Client: The site on ElaA from Nocardioides mixes acidic side chains and arginines with greasy patches and exposed backbone. How does an 82-residue minibinder satisfy the charged and polar groups while covering the nonpolar ones?

The target sequence: MLEESRLVHLTWLHLHHRDITGRQMHDLLRLRHQVFVIEQECPDYADIDGLDVAGDTHHVLGLDGDRLVAVSRVLSPGLHGERVRIGRVVVAPEGRGTGVGHQLMAETLALCEQQWPGHPILLSAQAHLTDYYGRYGFVAVGEVYLEDDIPHLDMVRPG

The starting binder: QARVSRRRIREMAAPRLRRAIRNFRIMKTQLEMVDDPYVDPEIFREYVREVREALRAAGGGVSPRERRRAREFIAEFLPYLR

Predicted complex (target, then binder):
Amino acid sequence: MLEESRLVHLTWLHLHHRDITGRQMHDLLRLRHQVFVIEQECPDYADIDGLDVAGDTHHVLGLDGDRLVAVSRVLSPGLHGERVRIGRVVVAPEGRGTGVGHQLMAETLALCEQQWPGHPILLSAQAHLTDYYGRYGFVAVGEVYLEDDIPHLDMVRPG
Amino acid sequence: QARVSRRRIREMAAPRLRRAIRNFRIMKTQLEMVDDPYVDPEIFREYVREVREALRAAGGGVSPRERRRAREFIAEFLPYLR
Repeated sequence: MLEESRLVHLTWLHLHHRDITGRQMHDLLRLRHQVFVIEQECPDYADIDGLDVAGDTHHVLGLDGDRLVAVSRVLSPGLHGERVRIGRVVVAPEGRGTGVGHQLMAETLALCEQQWPGHPILLSAQAHLTDYYGRYGFVAVGEVYLEDDIPHLDMVRPG
Repeated sequence: QARVSRRRIREMAAPRLRRAIRNFRIMKTQLEMVDDPYVDPEIFREYVREVREALRAAGGGVSPRERRRAREFIAEFLPYLR
């Protein structure tokens, strides 16, 4: 049954960085490190860039019981450019292929709408994911650019 | 001595092959995380093709162990190449 194979009941938290406990911050950074640095074998990737606790940065946390399986980061307008910016989207290996990635995007967009109603939203996507983000209302803007030799596009979801 | 060890490390891998494997790993992880019900096999073919080309171009510039690791990596994804 599609319901059974897909269903993961997660607790979703939308947290301003000032409301995140030290344990929650440690766990979200550990998950990002495990994926972006260890799994992807990118020891030079500067994942921790100072923006996790700047401005009105928010974090989305998806928990299976006490286990963190999904995170994303939302930068407030004016912190890094004029738009709301989604980044650091991570799903732990055990959450992949179960619908968690979709749930994470939906929760992230809900946070953006709640905090900054009607604001355009920016993200940087690998070029091969343009159709995927398009299904969430994002539209490619500007030209293809390379990041780590991988083609990327900025994409904007209009307000 | 330490200098010999550092020289061997620098000589053990071709930059192009390392980049190709890294890029494929990054792409694969992203596809797994987005939870898209569609997975287009053509994406995998392009990245595996570059790993193969980089391995071929490296020739004797990589160690036997690095060459074996690259071939095992390609083999893991052969089903996506049909």

Consultant: Its first helix and the following loop supply most of the contacts. Every structure and binding effect here comes from a model, with nothing measured by assay. Each mutant is compared with the parent, the best design up to that point.

Client: Is binding better after R25G and E32Y, or not?

Consultant: Not. It's predicted to be worse. Binder R25 lies against target Q40 and forms a salt bridge with E41; glycine offers neither contact. Binder E32 pairs with target R96, which tyrosine only grazes. Losing these charge pairs plausibly costs more than removing an acid near target E39 gains.

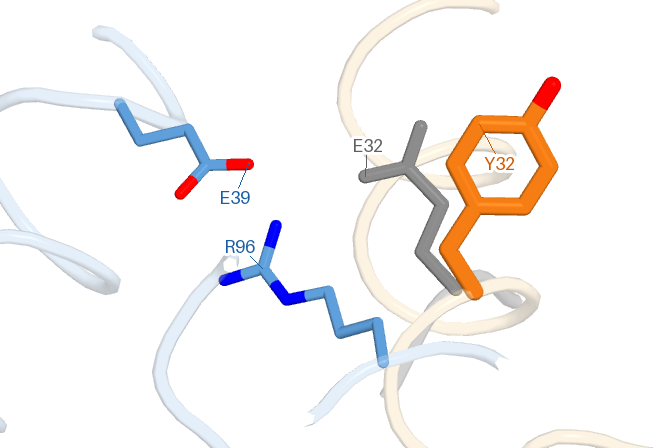
E32Y near target E39 and R96, with the old side chain gray, the new one orange and target residues blue. Here and below, any dashes link polar atoms that lie close in one sampled model; the text goes by what most predictions agree on, which may be fewer bonds.

Client: Suppose L31S, E32V, M33I and D35R were introduced. What would happen to binding?

Consultant: It would probably weaken. Serine hydrogen-bonds to target H128, but valine cannot pair with the charge of R96. Isoleucine stays among the target's valines yet loses V35 and R96. Arginine abandons the hydrogen bond to target G99's backbone for L129 and Y132, and binder D36 loses its bridge to target R135. The blame can't be divided.

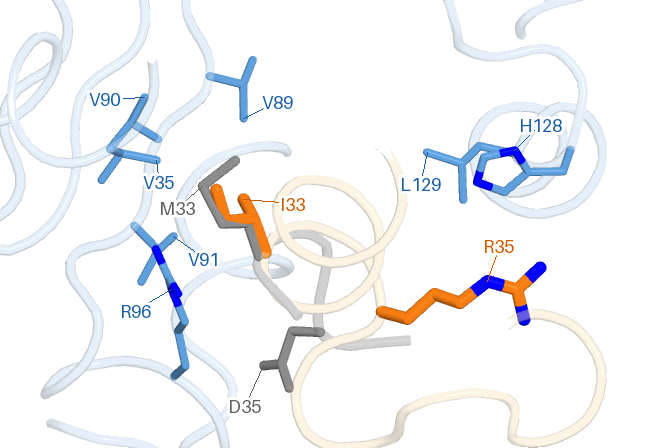
M33I and D35R with target V35, V89, V90, V91, R96, H128 and L129.

Client: Can the mutant with R25K, M27T and E32P out-bind the parent?

Consultant: No, it is predicted to fall far short, with no reliable placement on the target. The parent uses these positions to reach target E41, H128 and R96. Proline lacks a backbone NH and may disrupt the first helix, though it isn't tested alone.

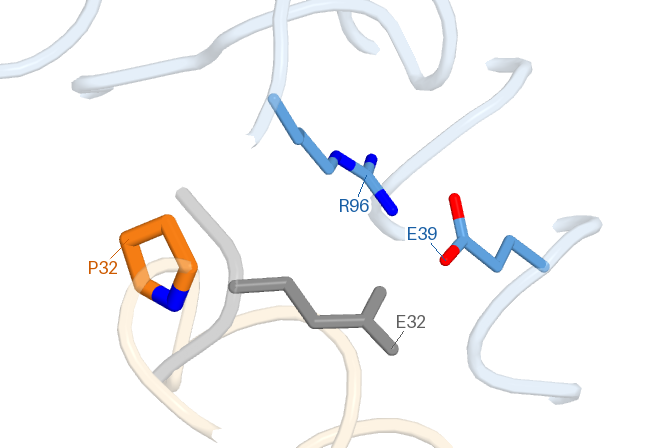
E32P laid onto the parent's pose, beside target E39 and R96.

Client: Do N23R, L31I, E32D and D35I bring about stronger binding?

Consultant: No, computed binding weakens. Arginine adds a hydrogen bond to target D149's backbone, and I31 still meets target H128. But D32 hardly reaches target R96, suggesting that length matters as well as charge. I35 trades the hydrogen bond to target G99 for contact with Y132.

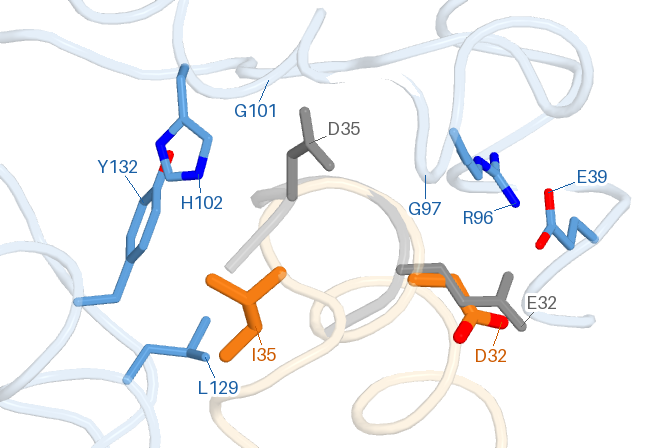
D35I and E32D with target E39, R96, G97, G101, H102, L129 and Y132.

Client: In what direction, if any, would R8E, N23V, Q30R and R69A move binding?

Consultant: No direction; the prediction stays about level, so the parent stands. Binder position 8 is off the interface. Valine adds contact with target D149, and R30 hydrogen-bonds to target V89's backbone, while alanine gives up a salt bridge to target E41. Gains and losses may cancel.

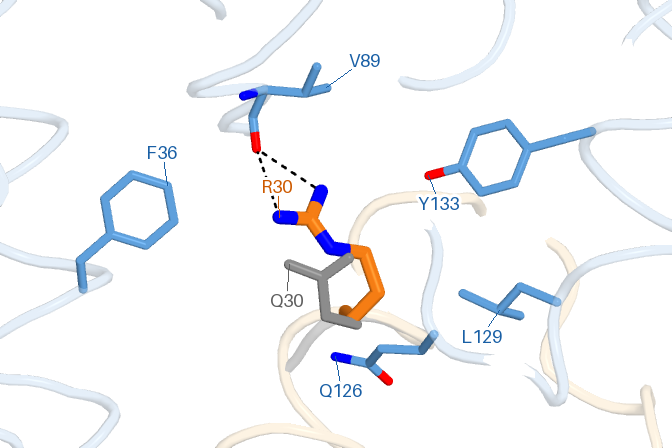
Q30R among target F36, V89, Q126, L129 and Y133.

Client: Could you say whether the binder attaches better after V34T, P37G, Y38P and F44L?

Consultant: Yes, it is expected to attach better, and this becomes the parent. Only position 34 steadily touches the target, where threonine keeps Y132 but loses L129. Binder D36 gains a hydrogen bond to target H102, while D35 loses its bond to G99. The contacts don't explain the gain; moving the proline and adding glycine may reshape the loop.

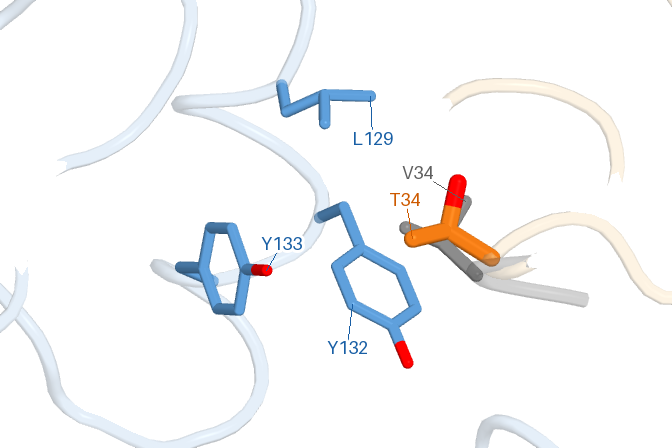
V34T beside target L129, Y132 and Y133.

Client: Is binding better with R19L and T29W?

Consultant: It's predicted to be much worse, and the model cannot settle on a complex. In the parent, R19 pairs with target D149, and T29 hydrogen-bonds to target E39 beside Q40. Leucine has no charge, and tryptophan may be too bulky for threonine's place.

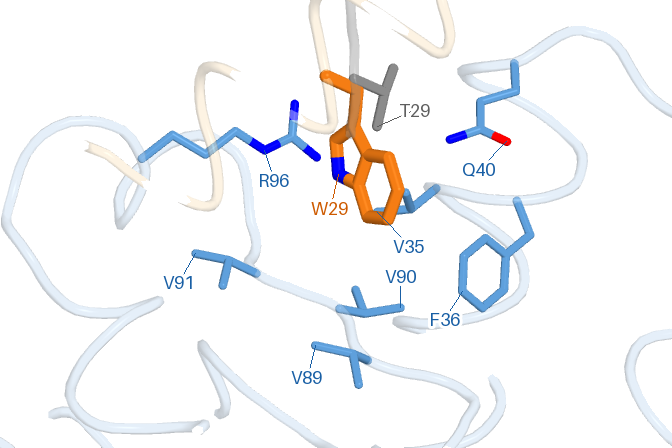
T29W with target V35, F36, Q40, V89, V90, V91 and R96.

Client: Suppose M27I and Y47S went in. What would happen?

Consultant: Probably little change in binding, so neither is kept. Isoleucine retains target H128 and exchanges Q126 for I150, apparently an acceptable nonpolar substitute. Binder Y47, in the second helix, only brushes target H128 and I150, so serine has little contact to lose.

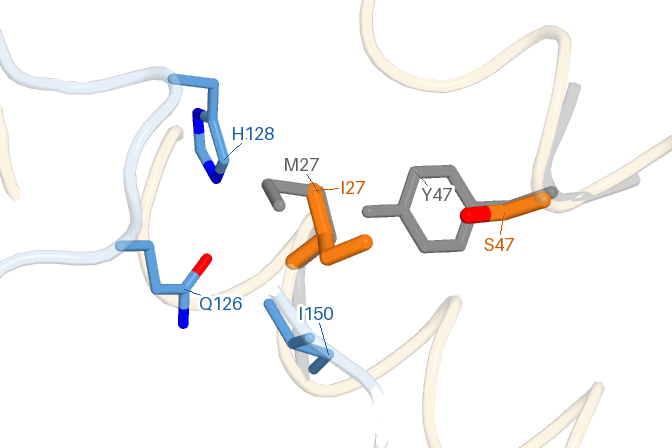
M27I and Y47S near target Q126, H128 and I150.

Client: Can a mutant carrying I21K, Q30Y, M33L and T34L out-bind the parent?

Consultant: No, it falls well short in the prediction, without a trustworthy bound arrangement. Binder I21 is peripheral, but Q30 meets target Q126, M33 rests against V90, V91 and R96, and T34 against Y132. Reshaping these neighbors together may spoil the fit.

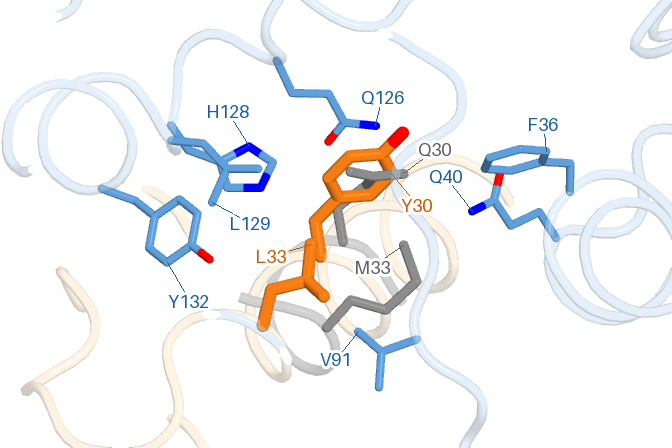
M33L and Q30Y with target F36, Q40, V91, Q126, H128, L129 and Y132.

Client: Do R19L, R22N, R25F and D36N strengthen binding?

Consultant: No, modelled binding weakens. L19 still touches target D149, N22 target C42, and F25 target E41, but the salt bridges at 19 and 25 vanish. N36 shifts from target H102 to Y132 and R135. Mere contact seems a poor substitute for positive charge beside these acids.

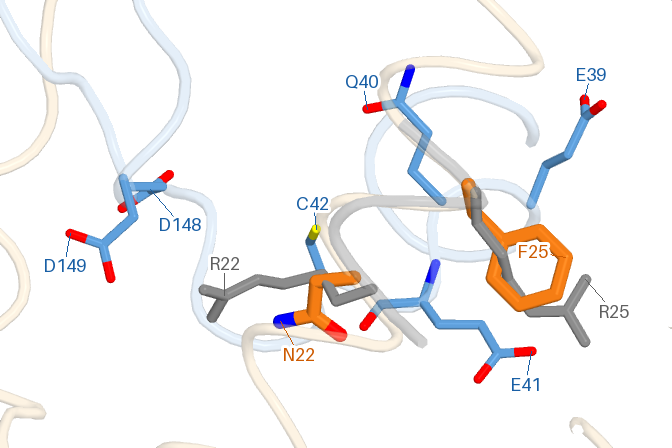
R22N and R25F with target E39, Q40, E41, C42, D148 and D149.

Client: Which way, if any, would R19H and I21H move binding?

Consultant: Downward, by prediction. Position 21 skims target E41 either way, whereas H19 loses target D149 altogether. Histidine is shorter than arginine and mostly neutral, so the missing bridge is the likeliest cause, although binder D36 also lets go of target H102.

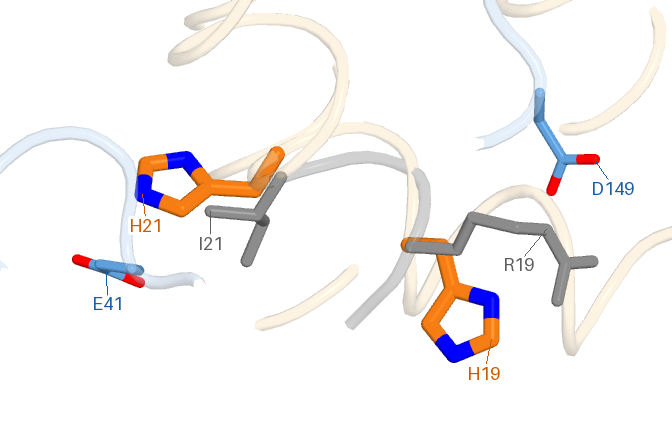
R19H and I21H near target E41 and D149.

Client: After N23A and Y47Q, does the binder attach better than before?

Consultant: Yes, the model has it attaching better, and both carry forward. Alanine keeps asparagine's contact with target I150, while glutamine drops tyrosine's faint contacts. Binder R22 gains a salt bridge to target D44, I26 reaches target D148, and M27 reaches I150. The small, helix-favoring alanine may let the helix seat better, but its effect isn't isolated.

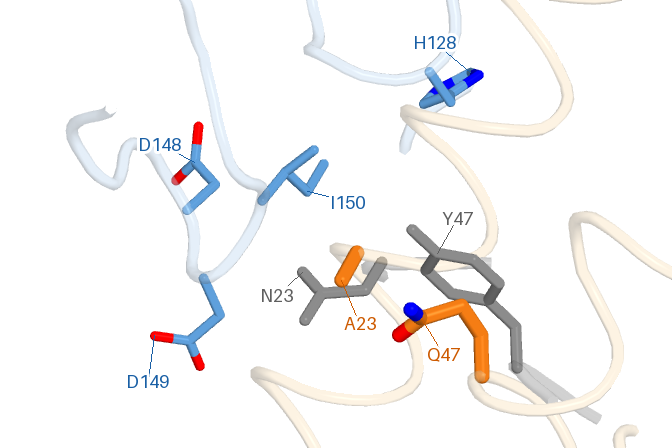
N23A and Y47Q with target H128, D148, D149 and I150.

Client: Is binding better after P15E, L31I and I43V, or not?

Consultant: Better, the prediction says, making this the parent. Positions 31 and 43 stay against target H128, and binder P38 now leans on target D131, Y132 and R135, though D35 sheds some contact. Position 15 is away from the target, but removing its proline may steady the first helix. L31I also appears in an earlier, weaker mutant, so it earns no separate credit.

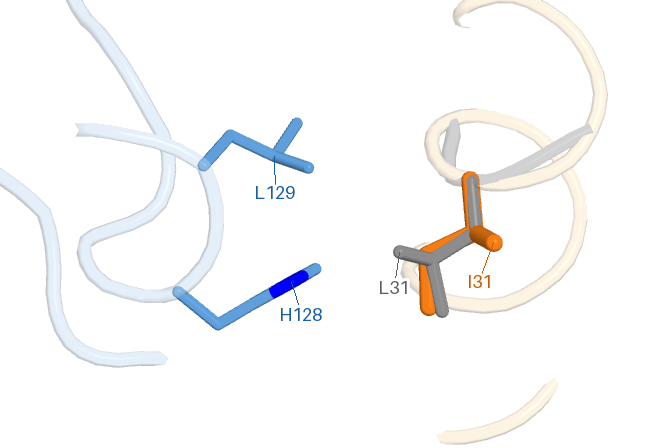
L31I beside target H128 and L129.

Client: What would happen if R19K, R22Q, A23V and I26L were introduced?

Consultant: Binding would probably weaken sharply. Lysine preserves the bridge to target D149, and valine still meets I150. Glutamine, however, swaps bridges to target D44 and D148 for hydrogen bonds to the backbone of Q40 and E41, and leucine loses target C42 and D148. The losses at 22 and 26 are the chief suspects.

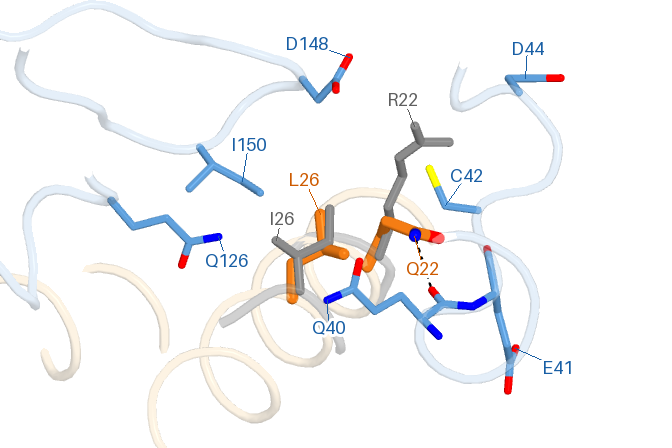
I26L and R22Q with target Q40, E41, C42, D44, Q126, D148 and I150.

Client: Can the mutant with M33Q, T34V and A75R out-bind the parent?

Consultant: No, it's a predicted tie, and the parent stays. Glutamine keeps methionine's contacts and hydrogen-bonds to the backbone of target V89 and V91, perhaps offsetting the cost of burying a polar group. Valine, like threonine in this parent, touches target L129 and Y132. Position 75 lies outside the interface.

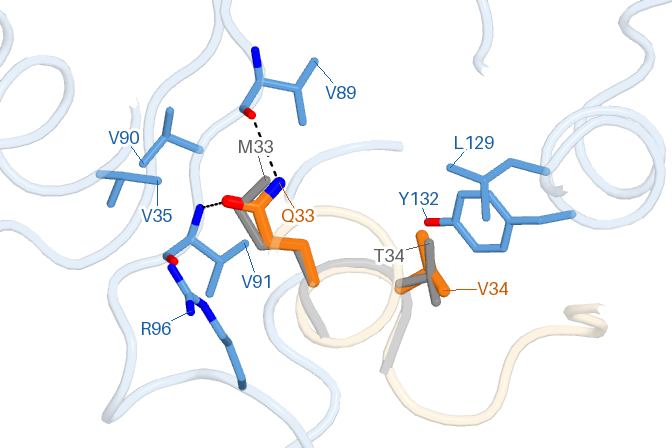
M33Q and T34V with target V35, V89, V90, V91, R96, L129 and Y132.

Client: Which design is best overall?

Consultant: The one carrying P15E, N23A, L31I, V34T, P37G, Y38P, I43V, F44L and Y47Q. Its interface is confidently modelled, and its predicted binding is far better than the starting binder's.

Its sequence: QARVSRRRIREMAAERLRRAIRAFRIMKTQIEMTDDGPVDPEVLREQVREVREALRAAGGGVSPRERRRAREFIAEFLPYLR

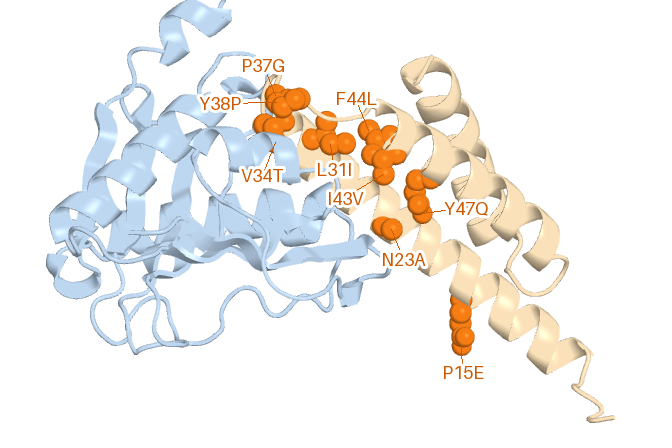
The final complex, with the target pale blue, the binder pale orange and side chains that differ from the start as orange spheres.

Client: So what does this target want from a binder?

Consultant: The predictions favor arginines at binder positions 19, 22 and 25, facing target D149, D44 with D148, and E41 respectively, plus glutamate at 32 to reach target R96. Between them, they favor alanine at 23 and isoleucine at 26 against target I150, threonine at 29 bonding to E39, and aliphatic side chains at 27, 31 and 43 around H128.

Binder position 33 suits an unbranched methionine or glutamine against the target's valines, and 34 a compact threonine or valine beside Y132. In the loop, the best design has D35 bonding to backbone at target G97, G101 and H102, and P38 against Y132.

Because the replacements come in groups, these preferences are inferences. The predictions argue against removing the charges at 19, 22, 25 or 32, shortening E32, putting proline in the contact helix, or crowding positions 29, 30 and 34 with bulky aromatic or nonpolar side chains.